Engineer: The surface in question belongs to a thiamine-binding protein domain-containing protein from Sulfolobaceae. A nanobody covers a loop of mixed acidic and hydrophobic residues, along with the neighbouring strands and helix.

The target sequence is: MSSSYTTQKFFAIGKIDTLDVPEEVTLTGDHRHISGAVDEAIDRLKEFLRREGMKGKFTARIEVFVKDEENSNLVESIKTRISI

The starting nanobody is: QVQLVESGGGLVQAGGSLRLSCAASERISSRWAMGWFRQAPGKEREFVAAILGNGVRTDYADSVKGRFTISRDNNKNTISLQMNSLKPEDTAVYYCAANSEGIMSRREKYYNHWGQGTQVTVSS

Structure prediction before any mutation:
């Protein structure tokens, strides 16, 4: 049994940056890597946009956090384009 | 099927405090979003507060900001709404709501689980 690796867990919060109202925030699950959290955030934002019937290009903001005991610390803030 | 049950409603004088609780019938993942809505007689149901399941983000209606605090309990099956400095206009039936997709929104259409409501009455 190995406990020497303290796996950092990352999660992300994504939103569509072209909306002025901050109420549509998408939370991911935990990931071992930042890229996994980002990929899930993008996938969930795409699903949200499709459900809303939106098409085209959208700017998303994705904030990635690392869990550190009882704290969550921002480690990345990314703007990216999503095409539907 | 997740069921939500509110408790803690009642009658309180203006300026007083009340704590509402919402218990879920099953363990709710930290990915869920949860919130409180309220409906006064003759009015549309309105947003009060919301929290992401892991607690990292909260949102409040302007009318309650600074007076109400939404929180998630350690067991993660319960959220609470601490209501301070209550006013007669806070009188309403308060509903707990949740969505399993992790969408924190002020719009009720994104919440697919709802409680039965608990009455809060604030007398002057």
């Amino acid at each position: 049994m190995s406990s020497s690796y303290t796996t950092q867990k990352f999660f992300a919060i994504g939103k569509i940056d072209t909306l002025d109202v901050p109420e549509e925030v998408t939370l991911t699950g935990d990931h071992r890597h930042i890229s996994g959290a980002v990929d899930e955030a993008i996938d969930r934002l795409k699903e949200f946009l499709r459900r809303e019937g939106m098409k085209g290009k959208f700017t998303a903001r994705i904030e990635v956090f690392v869990k550190d005991e009882e704290n969550s610390n921002l480690v990345e803030s990314i703007k990216t384009r999503i095409s539907i | 099927q997740v069921q939500l049950v509110e408790s803690g409603g009642g009658l309180v004088q203006a300026g007083g405090s009340l704590r509402l609780s919402c218990a879920a019938s099953e363990r709710i993942s930290s990915r869920w979003a949860m919130g409180w809505f309220r409906q006064a007689p003759g009015k549309e149901r309105e947003f009060v507060a919301a929290i992401l399941g892991n607690g990292v983000r909260t949102d409040y209606a302007d009318s309650v900001k600074g007076r109400f605090t939404i929180s998630r309990d350690n067991n993660k099956n319960t959220i609470s709404l601490q209501m301070n400095s209550l006013k007669p206009e806070d009188t309403a039936v308060y509903y707990c709501a949740a969505n399993s997709e992790g969408i924190m929104s002020r719009r009720e259409k994104y919440y697919n689980h709802w409680g039965q409501g608990t009455q809060v009455t604030v007398s002057s």

Analyst: Every structure here is a prediction, and every effect on binding is computed from those models rather than measured. Numbering runs sequentially along each chain, without an antibody scheme.

Engineer: In CDR3, M104 makes backbone hydrogen bonds with target E24 and V25 and rests against V25. R106 grazes target E23, and R107 grazes E23 and E24. What do M104->T, R106->L and R107->Y do together?

Analyst: The variant is predicted to bind far worse, with no reliable pose. Losing two positive charges beside an acidic loop may hurt, but the mutations' effects can't be separated.

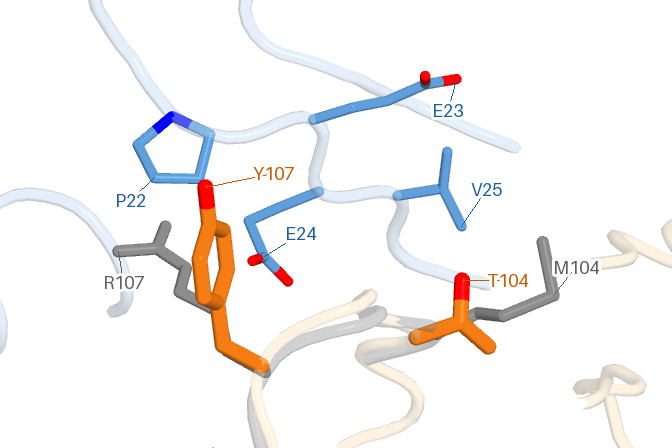
M104->T and R107->Y near target E23, E24 and V25, with old side chains gray, new ones orange and target residues blue. Dashes in these pictures mark polar contacts in a single prediction; some don't hold up in repeat predictions, and the text doesn't count them.

Engineer: G102 pairs its backbone with target L27, and Y110 lies against target F48 and hydrogen-bonds to E52. What about G102->K and Y110->F, with R107->W?

Analyst: That underperforms badly in silico and has no dependable placement. The larger lysine or tryptophan might crowd the target loop, though no contacts confirm it.

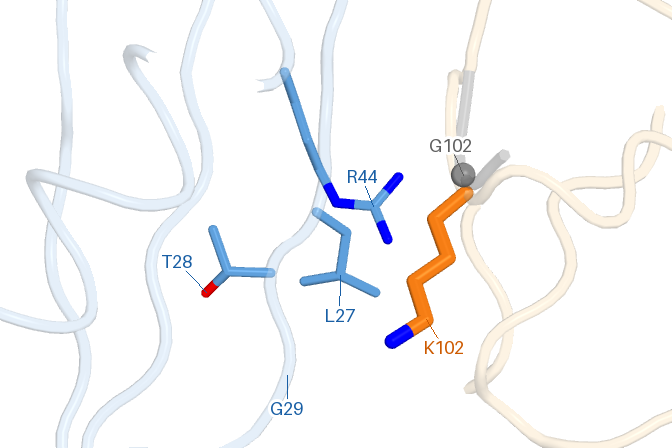
G102->K beside target L27, T28, G29 and R44.

Engineer: I103 only brushes target V25, T26, F48 and R51. How does I103->L fare?

Analyst: Predicted binding is about the same, so the parent sequence, our best so far, stays. Leucine settles against target E24 and T26, apparently an even trade between similar side chains.

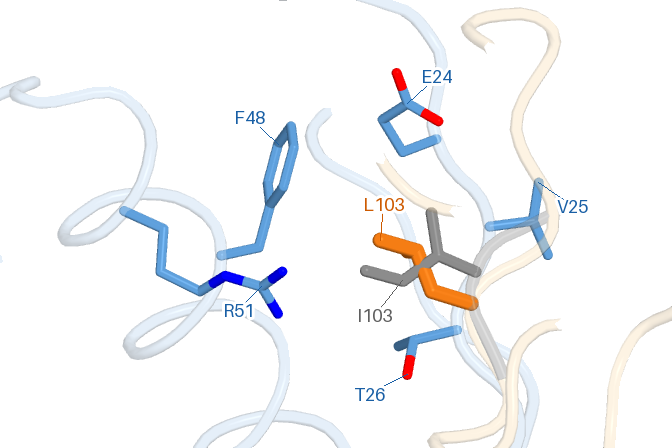
I103->L among target E24, V25, T26, F48 and R51.

Engineer: And R107->Q, where the arginine skims target E23 and E24?

Analyst: It performs on a par in silico and isn't kept. Glutamine just reaches target P22, while binder L52 and V56 lose contact with target I13. The arginine seems to contribute little in this pose.

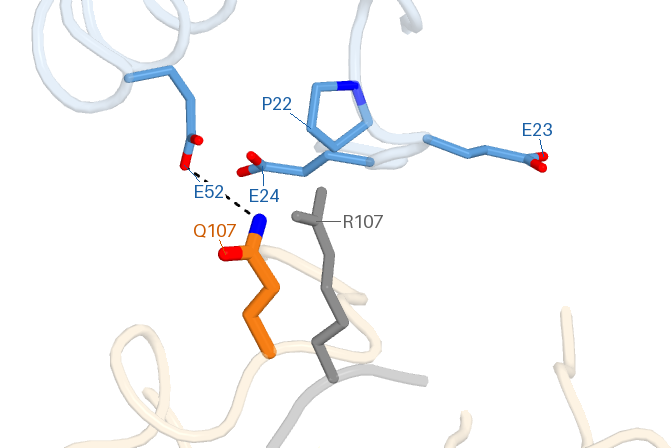
R107->Q near target P22, E23, E24 and E52.

Engineer: S105 sits against target E23. What happens with S105->W?

Analyst: It is predicted to bind worse. Tryptophan reaches target E24 and F48, but binder R31 leaves target T28, suggesting that the bulky ring shifts the nanobody.

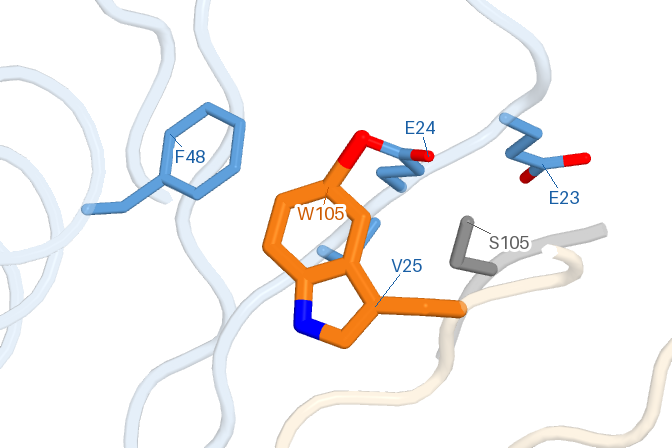
S105->W with target E23, E24, V25 and F48.

Engineer: In CDR1, S30 grazes target L27, and R31 touches target T28 and forms a salt bridge with E40, close to R44. In CDR2, L52 contacts target I13 and L27. What about S30->E, R31->K and L52->E?

Analyst: Predicted binding is far worse, and no convincing complex emerges. Putting a carboxylate against hydrophobic side chains at binder position 52 is a plausible cause, but it isn't isolated.

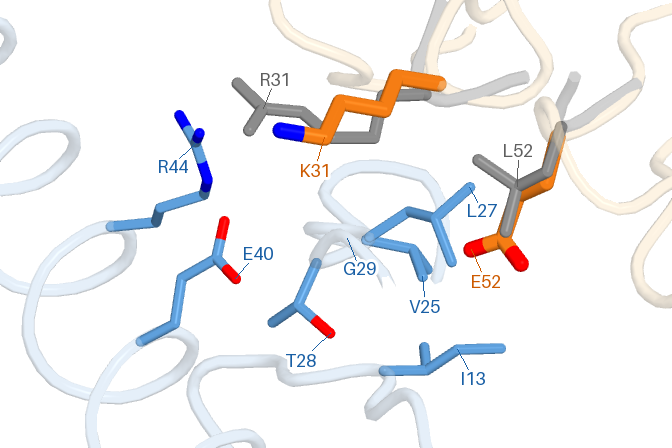
R31->K and L52->E, overlaid on the parent sequence's pose, near target I13, L27, T28 and E40.

Engineer: R106 has only that glancing contact with target E23. What does R106->D do?

Analyst: It underperforms by a wide margin in silico, leaving the pose uncertain. Aspartate may be repelled by the acidic loop, so charge could matter even where contact is slight.

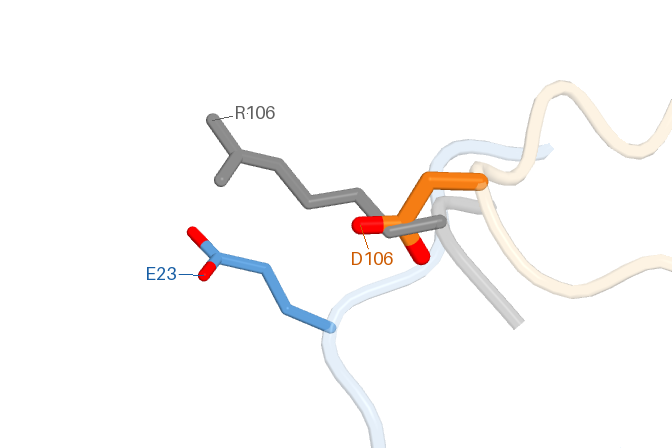
R106->D beside target E23.

Engineer: R57 in CDR2 lies on target I13 and pairs with E63. How about R57->E?

Analyst: The variant is predicted to bind worse. It has no trustworthy pose, but the reversal presumably turns attraction to target E63 into repulsion.

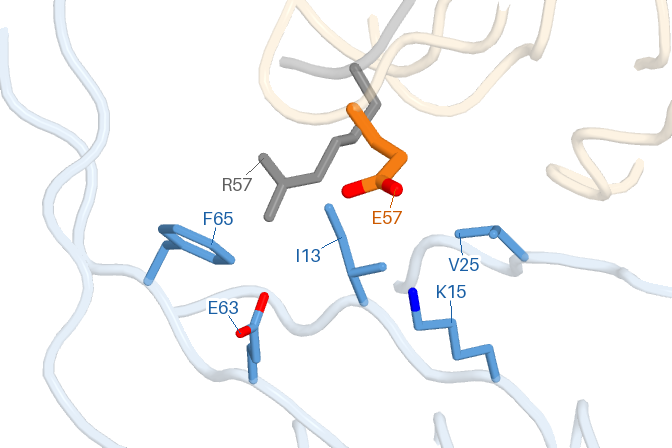
R57->E near target I13, K15, E63 and F65.

Engineer: N54 touches target L27, V56 meets target F11, I13 and F65, and G102 has its backbone bond to L27. What comes of N54->R, V56->I and G102->N?

Analyst: This variant far outperforms the start in silico and becomes the parent sequence. R54 has no steady contact, and I56 covers target F11 and F65. N102 keeps the backbone pairing, adds a hydrogen bond to the backbone of target L27, and nestles against L27 and R44. Binder L52 trades target I13 for V25, and binder R31 leaves target T28 and the like charge of R44. Better anchoring at 102 may help, but the mutations share the credit here.

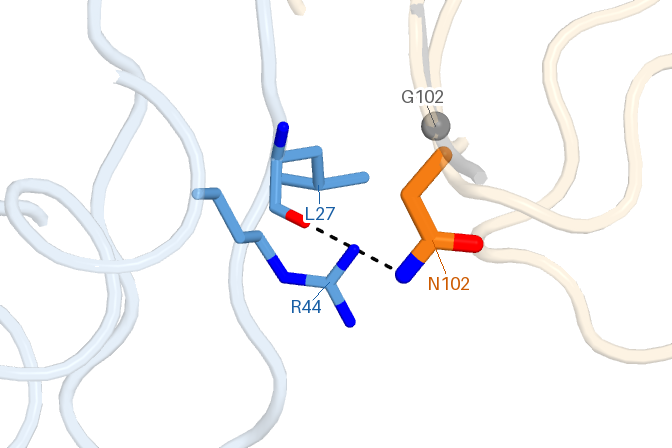
G102->N with target L27 and R44.

Engineer: Now L52 contacts target V25 and L27, S105 hydrogen-bonds to target E24, and Y110 lies against target E24, F48 and R51 while bonding to E52. What about L52->W, S105->N and Y110->F?

Analyst: They are predicted to bind far worse as a set, without a reliable pose. Tryptophan may be too large for the leucine's space, and polar contacts may also be lost.

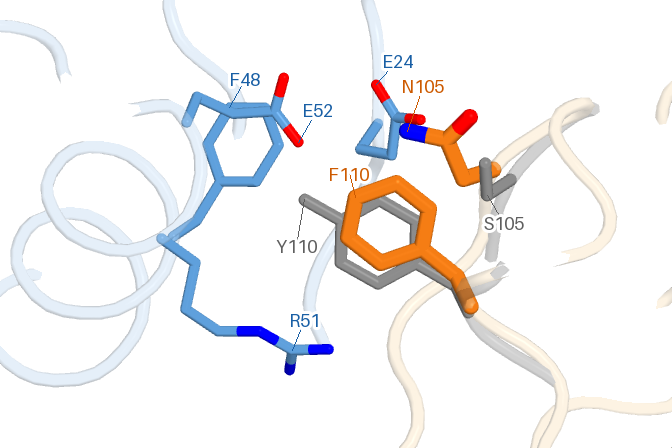
Y110->F and S105->N, overlaid on the parent sequence's pose, near target E24, F48, R51 and E52.

Engineer: And Y110->F alone, given the tyrosine's bond to target E52?

Analyst: It underperforms in silico. The ring still meets target E24 and F48, but the E52 bond and R51 contact disappear. This position seems to benefit from a hydrogen-bond donor.

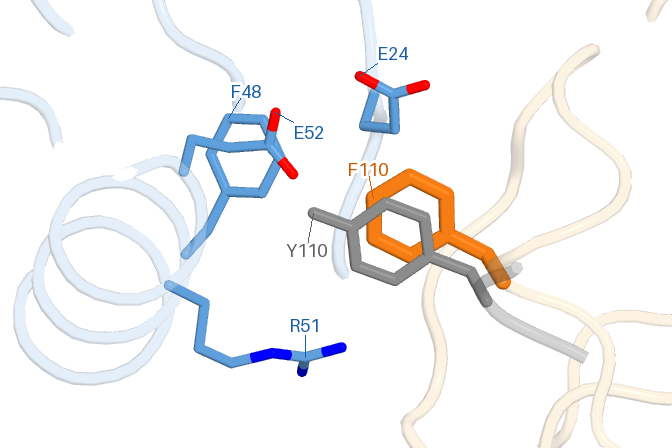
Y110->F among target E24, F48, R51 and E52.

Engineer: R57 still touches target I13 and bridges to E63. What does R57->Y give?

Analyst: Much worse predicted binding. Tyrosine contacts target I13 and V25 and hydrogen-bonds to K15, but the salt bridge goes, and binder N102 loses target R44. Taken with the glutamate variant, this suggests that a positive charge facing E63 matters.

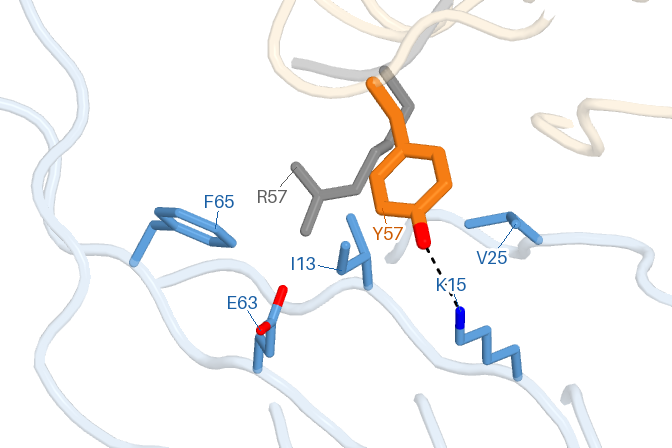
R57->Y with target I13, K15, V25 and E63.

Engineer: In this parent sequence, R107 rests on target P22 and forms salt bridges with E24 and E52. How does R107->Y do?

Analyst: It underperforms heavily in silico. Tyrosine keeps only the P22 contact, and binder N102 again loses target R44. Glutamine was probably tolerated earlier because the arginine had no such salt bridges in that pose.

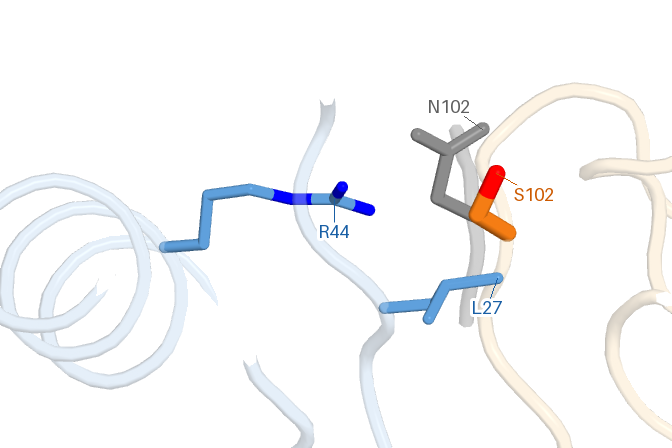
N102->S with target L27 and R44.

Engineer: Take the two variants in their proper order, with N102->S coming before R107->Y. N102 bonds to the backbone of target L27 and touches L27 and R44. What does serine do there?

Analyst: It is predicted to bind worse. Serine keeps the backbone pairing and contact with L27 but loses the extra hydrogen bond and R44, and binder R31 is again near that like charge. Serine is probably too short. Neither it nor the R107->Y variant that follows it is carried forward.

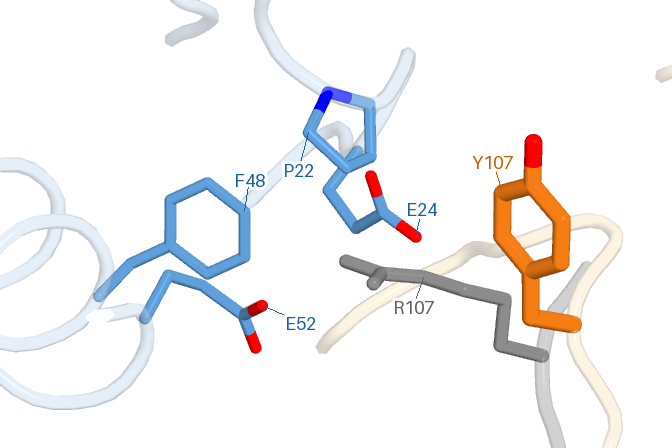
R107->Y near target P22, E24, F48 and E52.

Engineer: R31 now touches target L27 and G29 and forms a salt bridge with D30. What about R31->D?

Analyst: It is predicted to bind better and becomes the parent sequence. Aspartate keeps only the L27 contact, but binder L52 regains target I13, and binder R54 settles onto target F11 and L27. The benefit may be indirect, with the shorter acidic residue letting CDR2 sit closer.

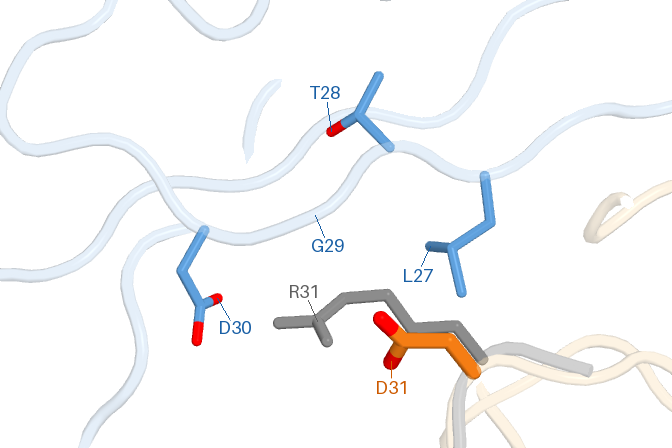
R31->D beside target L27, T28, G29 and D30.

Engineer: N102 still holds target L27 through packing and hydrogen bonds. What happens on reverting with N102->G?

Analyst: The variant underperforms sharply in silico. Glycine only skims target V25, T26 and L27, and binder S105 and Y110 lose their packing against target E24. This isolates the asparagine, which likely steadies CDR3 along the loop.

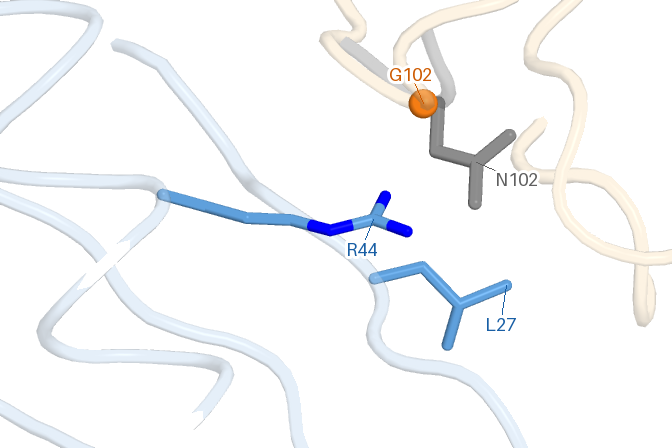
N102->G near target L27 and R44.

Engineer: Y110 still meets target E24, F48 and R51 and bonds to E52. How about Y110->R?

Analyst: It outperforms the parent sequence in silico and replaces it. Arginine forms salt bridges with target E24 and E52. These apparently outweigh its closeness to target R51 and the loss of both binder N102's extra hydrogen bond and binder K109's bridge to E52. Unlike phenylalanine, tyrosine and arginine can both donate hydrogen bonds to a carboxylate.

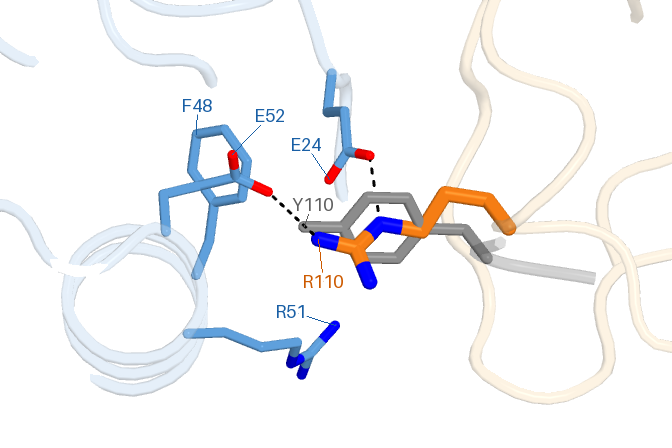
Y110->R among target E24, F48, R51 and E52.

Engineer: R54 lies on target F11 and L27 and pairs with D30, near K67. S105 bonds to target E24, and R110 bridges to E24 and E52. What do R54->D, S105->D and R110->Q do?

Analyst: Predicted binding is far worse, with no credible pose, so the parent sequence stays. Each mutation makes the binder more negative near a target acid, which may explain the result, though none can be singled out.

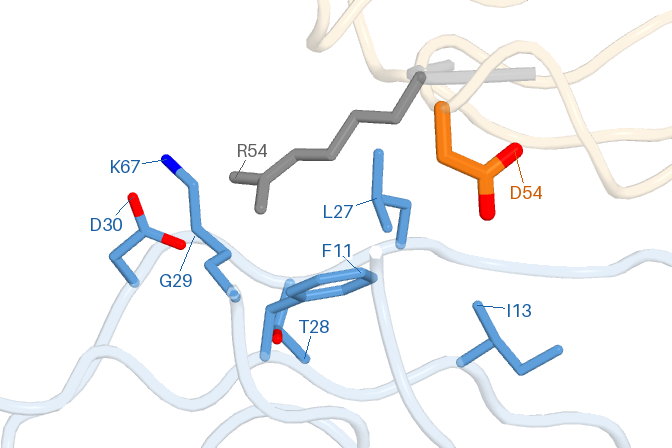
R54->D, overlaid on the parent sequence's pose, near target F11, L27, D30 and K67.

Engineer: Which design is best overall?

Analyst: The one carrying R31->D, N54->R, V56->I, G102->N and Y110->R. It is predicted to bind far better than the start, with a confidently modelled interface.

Its sequence is: QVQLVESGGGLVQAGGSLRLSCAASERISSDWAMGWFRQAPGKEREFVAAILGRGIRTDYADSVKGRFTISRDNNKNTISLQMNSLKPEDTAVYYCAANSENIMSRREKRYNHWGQGTQVTVSS

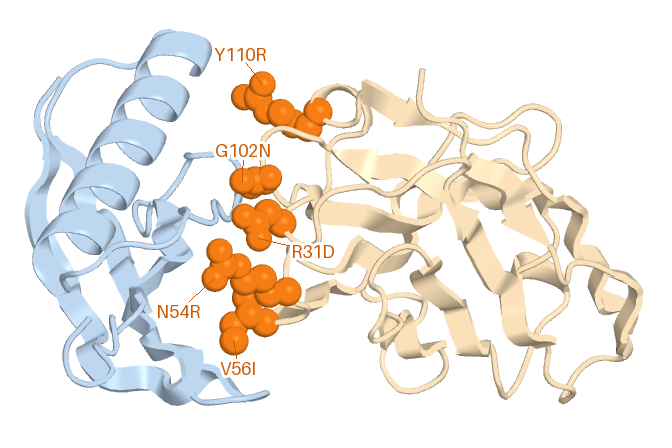
The whole final complex, with the target pale blue, the binder pale orange and side chains that differ from the start as orange spheres.

Engineer: What does this target want from a binder?

Analyst: The predictions favor a CDR3 that pairs its backbone with the target loop, through N102 to target L27 and M104 to target V25. Asparagine does better at 102 than serine or glycine. They also favor arginines facing the target's acids: R57 at E63, R107 and R110 at E24 and E52, and possibly R54 at D30. Aliphatic L52 and I56 cover the hydrophobic patch around target I13, V25, L27 and F65, while a small serine at 105 bonds to target E24.

The models disfavor acids at binder positions 57 and 106, tyrosine in place of the salt-bridging R57 or R107, tryptophan at 105 and phenylalanine at 110. Positive charge isn't preferred everywhere, however: at binder position 31, they favor aspartate over arginine.